Interviewer: The binder covers an exposed strand and nearby loops on a Klebsiella fimbrial biogenesis chaperone.

The target sequence is: MTVSNTNKGIPVLIQSWVDEGENSKAKAPFMITPPLFRLEPGQDNTLRAVFTGANLAQDRESLFWLNIKTIPSVKKNEVQENTLQLAIKKRLKFIYRPSAVKGLPEENADKLVWKKIGNQIQVTNPTPFYMNFSVITVGGKTFKPTLPEQTYVAPATERLFTIPAGAVGNTISWKIINDYGTSGKEFHSKY

The starting minibinder, of 63 residues, is: MRIVKLKNVKAGERVKVKILLKTHELIEVEGVYKPAKPGSPDTIDVEIKVPDDAHVEVTRTPN

Modelled complex:
Amino acid sequence: MTVSNTNKGIPVLIQSWVDEGENSKAKAPFMITPPLFRLEPGQDNTLRAVFTGANLAQDRESLFWLNIKTIPSVKKNEVQENTLQLAIKKRLKFIYRPSAVKGLPEENADKLVWKKIGNQIQVTNPTPFYMNFSVITVGGKTFKPTLPEQTYVAPATERLFTIPAGAVGNTISWKIINDYGTSGKEFHSKY
Amino acid sequence: MRIVKLKNVKAGERVKVKILLKTHELIEVEGVYKPAKPGSPDTIDVEIKVPDDAHVEVTRTPN
Repeated sequence: MTVSNTNKGIPVLIQSWVDEGENSKAKAPFMITPPLFRLEPGQDNTLRAVFTGANLAQDRESLFWLNIKTIPSVKKNEVQENTLQLAIKKRLKFIYRPSAVKGLPEENADKLVWKKIGNQIQVTNPTPFYMNFSVITVGGKTFKPTLPEQTYVAPATERLFTIPAGAVGNTISWKIINDYGTSGKEFHSKY
Repeated sequence: MRIVKLKNVKAGERVKVKILLKTHELIEVEGVYKPAKPGSPDTIDVEIKVPDDAHVEVTRTPN
């Protein structure tokens, strides 16, 4: 992955790491190299992930988070203006797919099973893939995630979504984000 | 695009904005208002442009 300094005329400090999530204290089995470096204006650099030898499941995907923190330098000669001093952190899904896991998430997205449980919809994912939803539509209403964990369902598990207000009937449709970050075919079911 | 306004950000106040994009990227922006010189305003207004379909959460911590 390439990181570029597009900030006008100031250098930045880039800090990058992989973790398991905001509430996890466990070490992710990946190191980012270089983990910390300076970029001058207009420079770029390449981040590389290095597997550090932990035991990961080989029959399903594992989810981690890549963090890229940008800390711009503010020079003393810029004191003419009042400033909000900013640090920006980007968090991206970082998915490990073992070579034993064959196929693609979008080729298996028709295998999701949906069931109503009270005012919620349960999705069951029997596949070895993380299913990352670009859209979920329940009874004609689009589900709007407010938390990162509401954007996917893990391999070999299930999760619950609250049915959107005003949903009518028992139809559901969904689209999956592919490996290239685009969404494709719309899938349909009833619950 | 839509505008998220943060009114009356005080000197030394920390602002944290979490933006969940439709691509599932989470953008966290954190900053502190630092007045440039004596006589600077006690507060500033901040505007942040975000995609219409993004979820935004703002946390403000006074000095």

How do they meet?

Designer: Every structure and outcome here is computed, and none is measured. The binder's third strand pairs with the target strand through backbone hydrogen bonds to T83, Q85, A87, K89 and R91. At one end, binder H24 nestles among target K93, N132, F133, T151 and I177, while binder L20 lies against target P145 through P148.

Interviewer: Each trial mutates the best design so far, the template. What does L26E do?

Designer: L26, in the pairing strand, rests against target R91 and bonds to its backbone. Predicted binding is about the same, so the template stays. The glutamate keeps the backbone bond and touches target P148, but sits near the like charge of target E22.

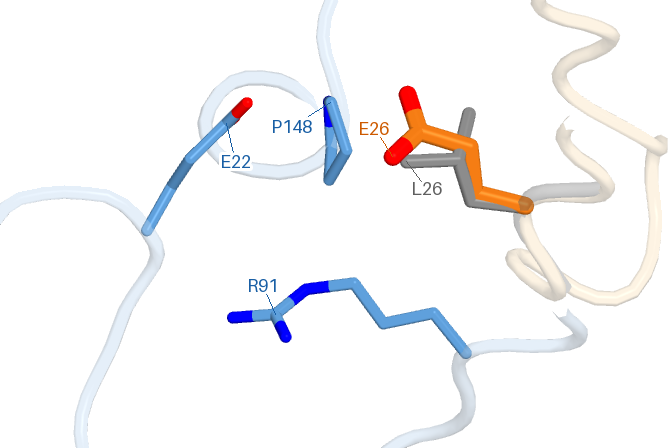
L26E is shown with the old side chain gray, the new one orange, and target E22, R91 and P148 blue. Each close-up shows one of several predicted models, with close polar atoms joined by dashes; the discussion ignores those that don't recur across predictions.

Interviewer: What about E28V+K34T?

Designer: E28 forms a salt bridge with target K89, close to target E22, and K34 leans on target Q85. The pair leaves predicted binding essentially unchanged. The bridge and the Q85 contact go, but both positions keep their backbone bonds and valine still touches K89, which suggests the original side chains are dispensable.

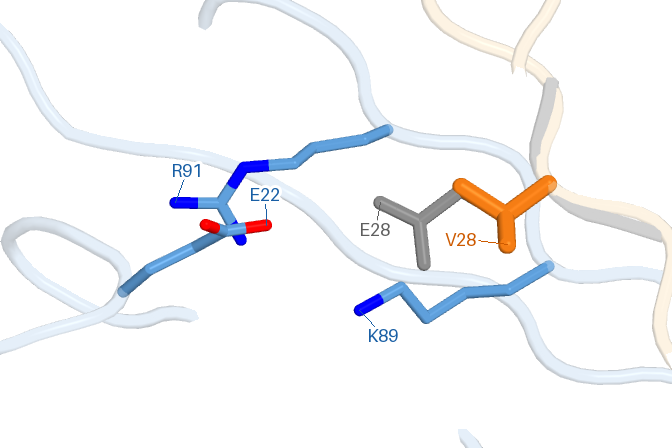
E28V is shown with target E22, K89 and R91.

Interviewer: And G31F?

Designer: G31, in the pairing strand, only grazes target L84, Q85 and L86. Predicted binding is stronger, and this becomes the template. The ring settles against both leucines, probably covering hydrophobic surface that glycine cannot. Binder V29, V46 and A36 give up their respective packing against target L86, L84 and N82.

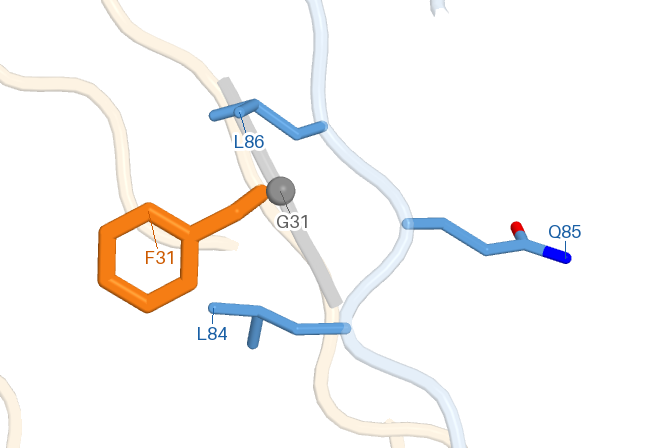
G31F is shown with target L84, Q85 and L86.

Interviewer: How does T59K fare?

Designer: T59, in the fifth strand, has no consistent contact with the target. There is no real change in predicted binding. Lysine finds no partner either, and it is not kept.

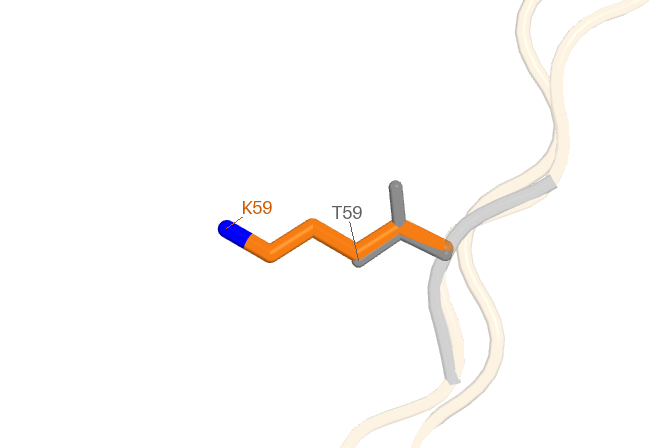
T59K is shown, with no target residue near enough to draw.

Interviewer: What happens with I27E+E30I?

Designer: I27 lies against target K90, and E30 pairs with the backbone of target A87. Predicted binding is far weaker. The binder cannot be placed reliably, so there are no new contacts to read. Glutamate might seem a match for lysine, but isoleucine may suit the hydrocarbon stem of K90, and it also favors a strand. Either mutation could be responsible.

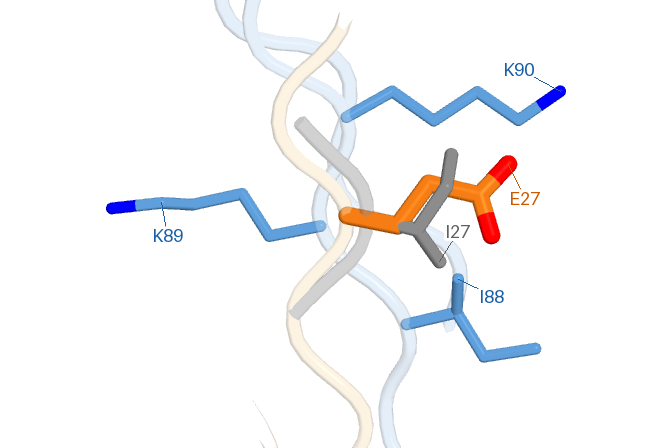
I27E is shown with target I88, K89 and K90.

Interviewer: And I27Q+E28Q?

Designer: These replace the isoleucine against target K90 and the glutamate bridging to target K89. Again predicted binding is much weaker, with no dependable model of the complex. Since position 28 tolerates valine, and both disruptive pairs make position 27 polar, I suspect the loss of I27, though it is not changed alone.

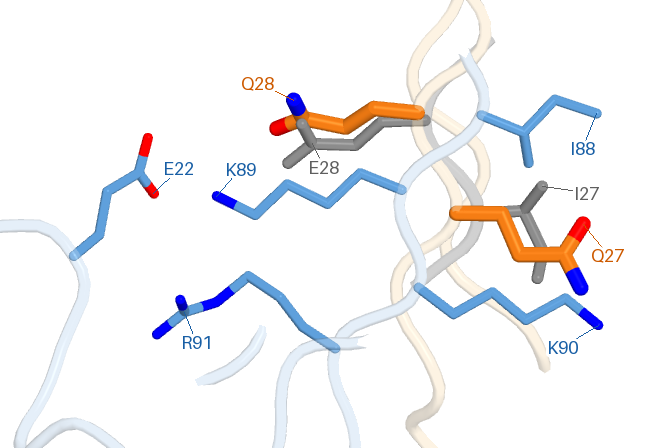
I27Q+E28Q is shown with target E22 and I88 through R91.

Interviewer: What comes of L26E+P62L?

Designer: L26 touches target R91, while P62, in the fifth strand, has no regular target partner. Predicted binding holds level, and neither mutation is kept. E26 preserves the backbone bond to R91, again near target E22, and L62 adds no contact.

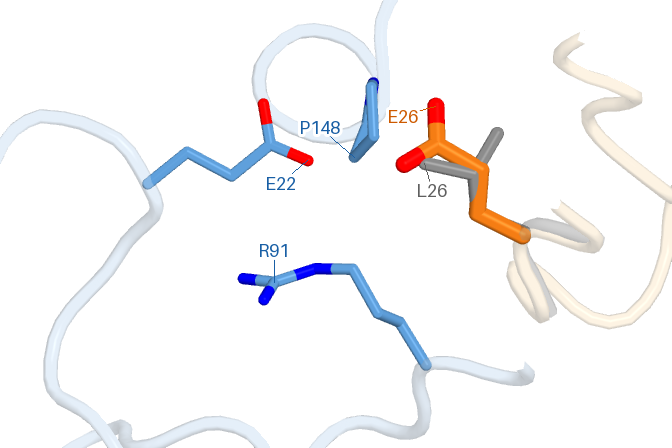
L26E is shown beside target E22, R91 and P148.

Interviewer: What about E13K+L26E?

Designer: E13 is a loop residue without lasting target contact, and L26 still rests on target R91. This pair gives stronger predicted binding, and both mutations enter the template. K13 gains no partner and E26 keeps the backbone bond, so the contacts don't explain it. The earlier neutral results with L26E point toward K13 or the combination, but E13K is not tested alone.

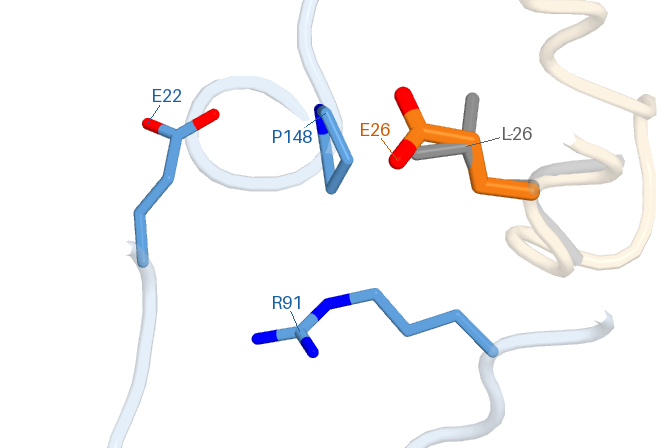
L26E is drawn with target E22, R91 and P148.

Interviewer: And T23N?

Designer: T23 sits in the loop just before binder H24 and does not steadily touch the target. Predicted binding is much the same. Asparagine is equally unengaged, so threonine stays.

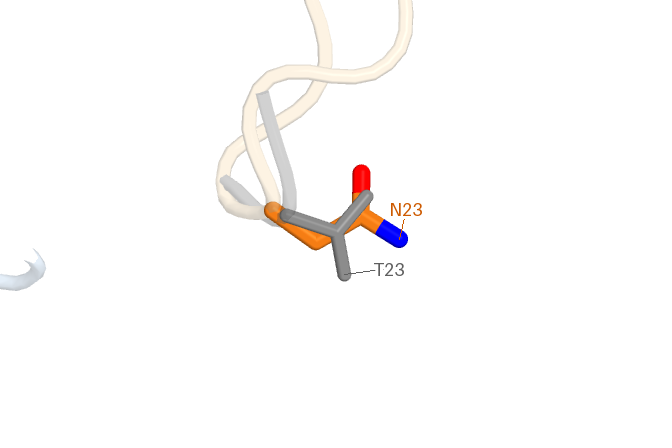
T23N is shown, with no target residue within drawing range.

Interviewer: How does V32I+A54G turn out?

Designer: V32 pairs with the backbone of target Q85, and A54, in a loop, has no stable contact. Predicted binding comes out stronger, and both are carried forward. I32 keeps the pairing and G54 just brushes target K90.

Elsewhere, binder V56 and V58 now meet target I88 and L86, and the backbone of binder K37 bonds to target N82. Binder E25 loses a salt bridge to target K90, and binder H55 leaves target T146. A more flexible loop may let the valines reach the target's hydrophobic side chains, but the two mutations cannot be separated.

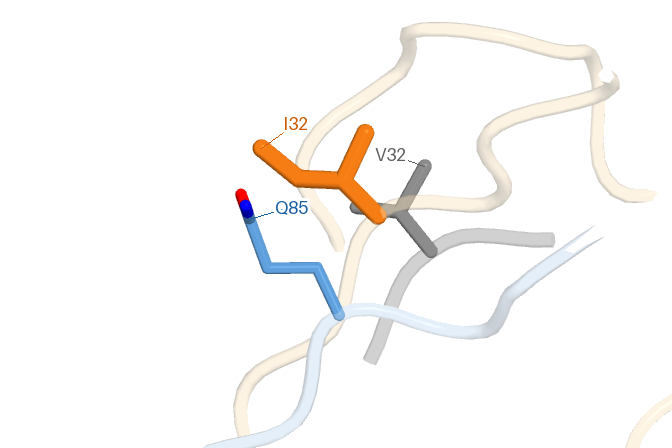
V32I is shown with target Q85.

Interviewer: What does P62L do alone?

Designer: P62 still has no persistent target contact. Predicted binding is weaker, so proline stays. Leucine contacts nothing consistently, and binder R60 loses its hold on target T83. The end of the strand may shift, although this mutation is neutral alongside L26E on an earlier template, so any cost seems to depend on context.

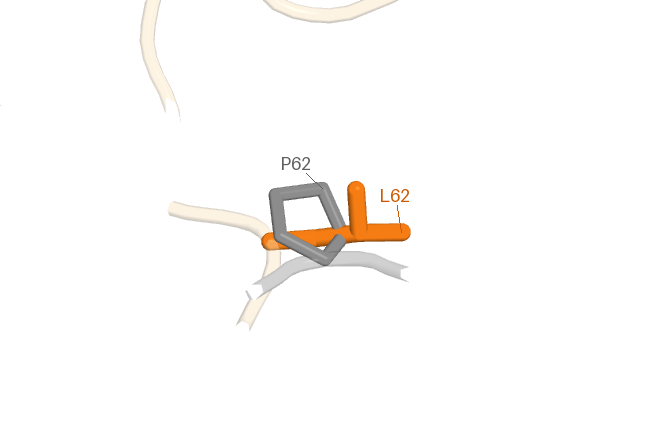
P62L is shown, with no target residue close enough to appear.

Interviewer: And E25I+F31R?

Designer: E25 touches target L92, and F31 covers target L84 and L86. The result is far weaker predicted binding. I25 still meets L92, while R31 reaches both leucines and bonds to the L84 backbone. However, binder I27, V56 and V58 lose target K90, I88 and L86. Gains elsewhere, including a salt bridge from binder E26 to target R91, don't compensate. A charge on the leucine patch is the likely cause, though E25I may contribute.

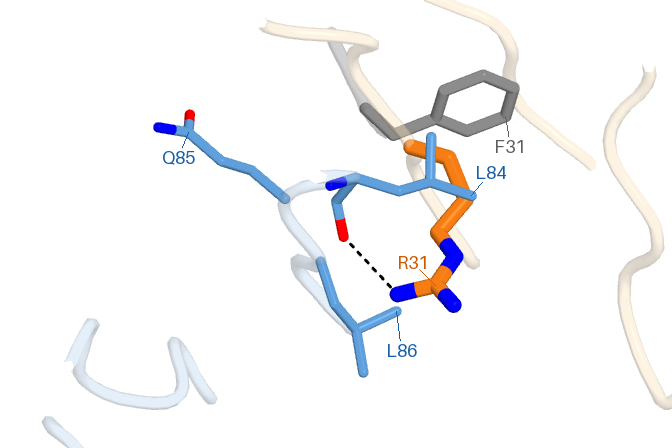
F31R is shown with target L84, Q85 and L86.

Interviewer: What about E30D+A36K?

Designer: E30 pairs with target A87, while A36, in a loop, touches target E81 and bonds through its backbone to target N82. Predicted binding hardly moves, and the template stands. Those contacts survive, and K36 adds a hydrogen bond to the backbone of target V79. Such a bond may gain little over bonding to water.

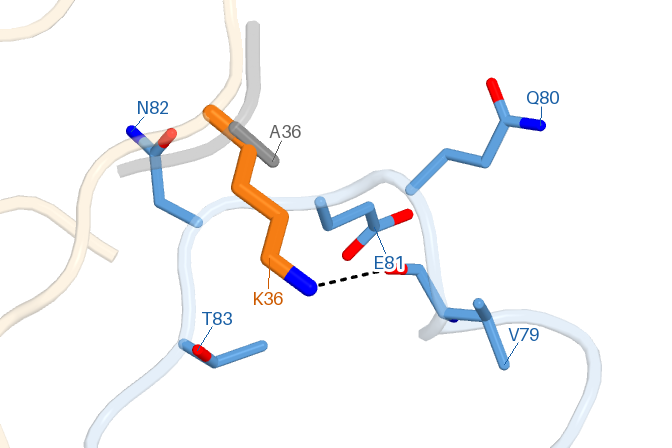
A36K is shown with target V79 through T83.

Interviewer: And its neighbor, P35K?

Designer: P35 only skims target N82. Predicted binding stays about where it is, so proline remains. Lysine skims the same residue, while binder A36 gains contact with N82 and binder K37 loses its bond there, perhaps an even trade.

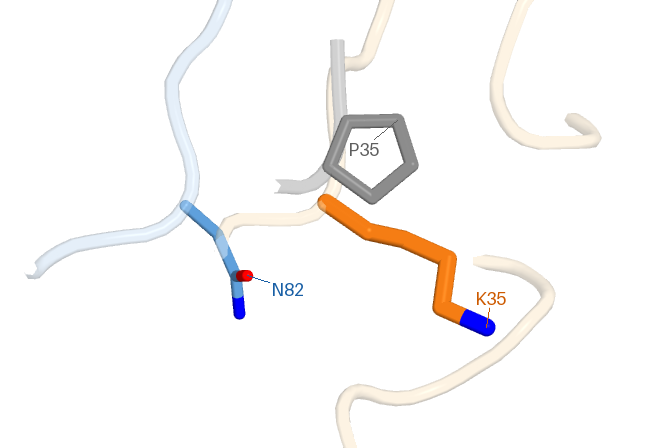
P35K is shown with target N82.

Interviewer: What happens with R60W?

Designer: R60, in the fifth strand, bonds to the backbone of target N82 and touches target T83. With tryptophan, predicted binding is stronger, and the template takes it. The ring lies across target N82, T83 and L84. Its broad surface probably extends the hydrophobic cover that binder F31 provides, outweighing the lost hydrogen bonds from binder R60 and K37 to N82.

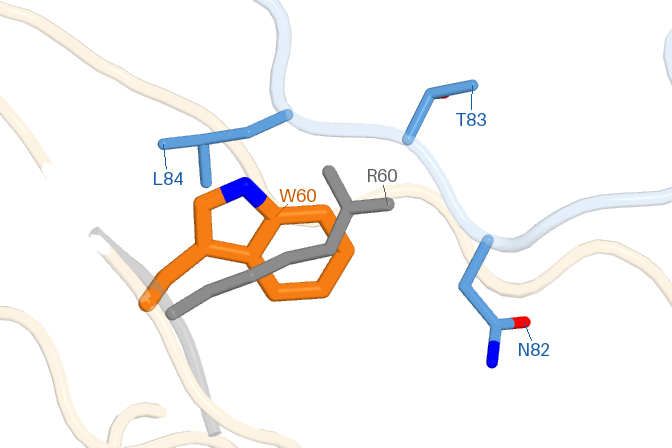
R60W is shown with target N82, T83 and L84.

Interviewer: How about E26Q+I27M?

Designer: E26 pairs with target R91 and touches target P148, near target E22, and I27 rests on target K90. Predicted binding is weaker, and the pair is dropped. Q26 removes the like charge and adds packing against R91, and M27 reaches target I88 as well as K90. Yet binder G54 loses a backbone hydrogen bond to K90, and binder W60 loses target T83. Flexible methionine may brace this region less well than branched isoleucine, but Q26 could share the blame.

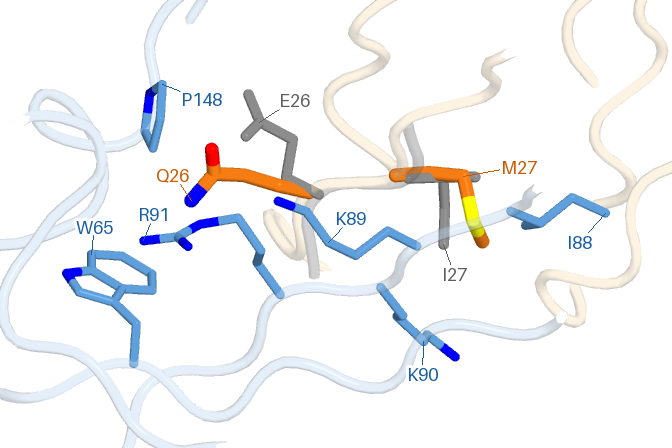
E26Q+I27M is shown with target W65, I88 through R91, and P148.

Interviewer: And V56F?

Designer: V56, in a loop, sits against target I88. Predicted binding becomes far weaker, so valine stays. Phenylalanine still touches I88, but binder G54 loses its bond to target K90, and binder H24 loses packing against target K93 and N132. The larger ring probably wedges the partners apart, disturbing contacts farther along.

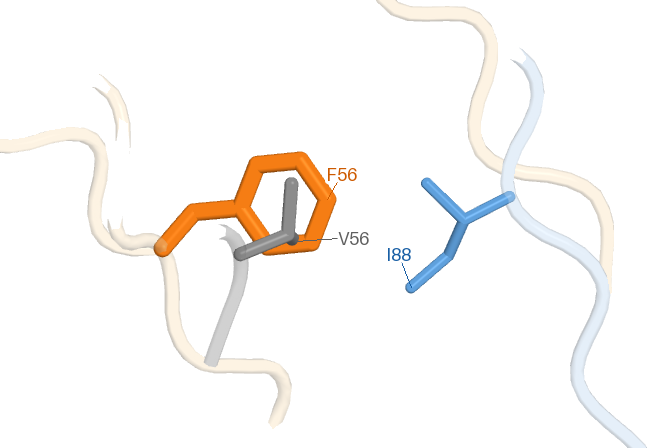
V56F is shown with target I88.

Interviewer: Which design is best overall?

Designer: The one carrying E13K+L26E+G31F+V32I+A54G+R60W. Its predicted binding is far stronger than the starting design's, and its interface is modelled with confidence.

Its sequence is: MRIVKLKNVKAGKRVKVKILLKTHEEIEVEFIYKPAKPGSPDTIDVEIKVPDDGHVEVTWTPN

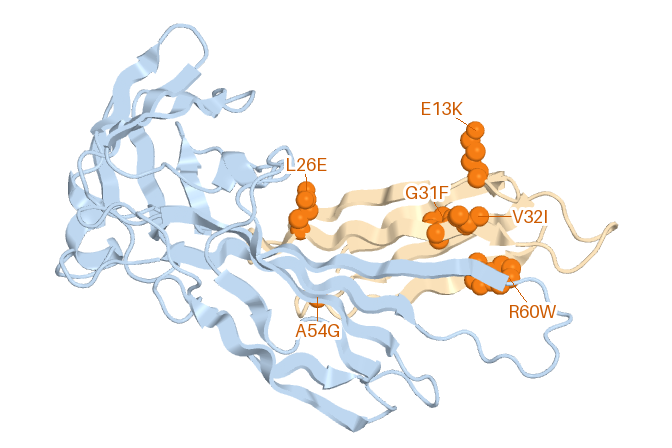
The final complex is shown with the target pale blue, the binder pale orange, and side chains that differ from the start as orange spheres.

Interviewer: What does this target want from a binder?

Designer: The predictions favor a strand paired along target T83 to R91 through binder positions 26, 28, 30, 32 and 34. These bond through the backbone, and each tolerates at least one other side chain. Binder L20 and H24 make extensive contacts at one end, though no mutation tests them.

Side chains seem to matter most along target L84, L86, I88 and K90. There the predictions favor aromatic rings at binder positions 31 and 60, isoleucine at 27, and compact valines at 56 and 58, possibly helped by glycine at 54. They disfavor a bulky ring at 56 and, in one setting, leucine for proline at 62. On the evidence of paired mutations, they also argue against a charge at 31 and a polar residue or methionine at 27.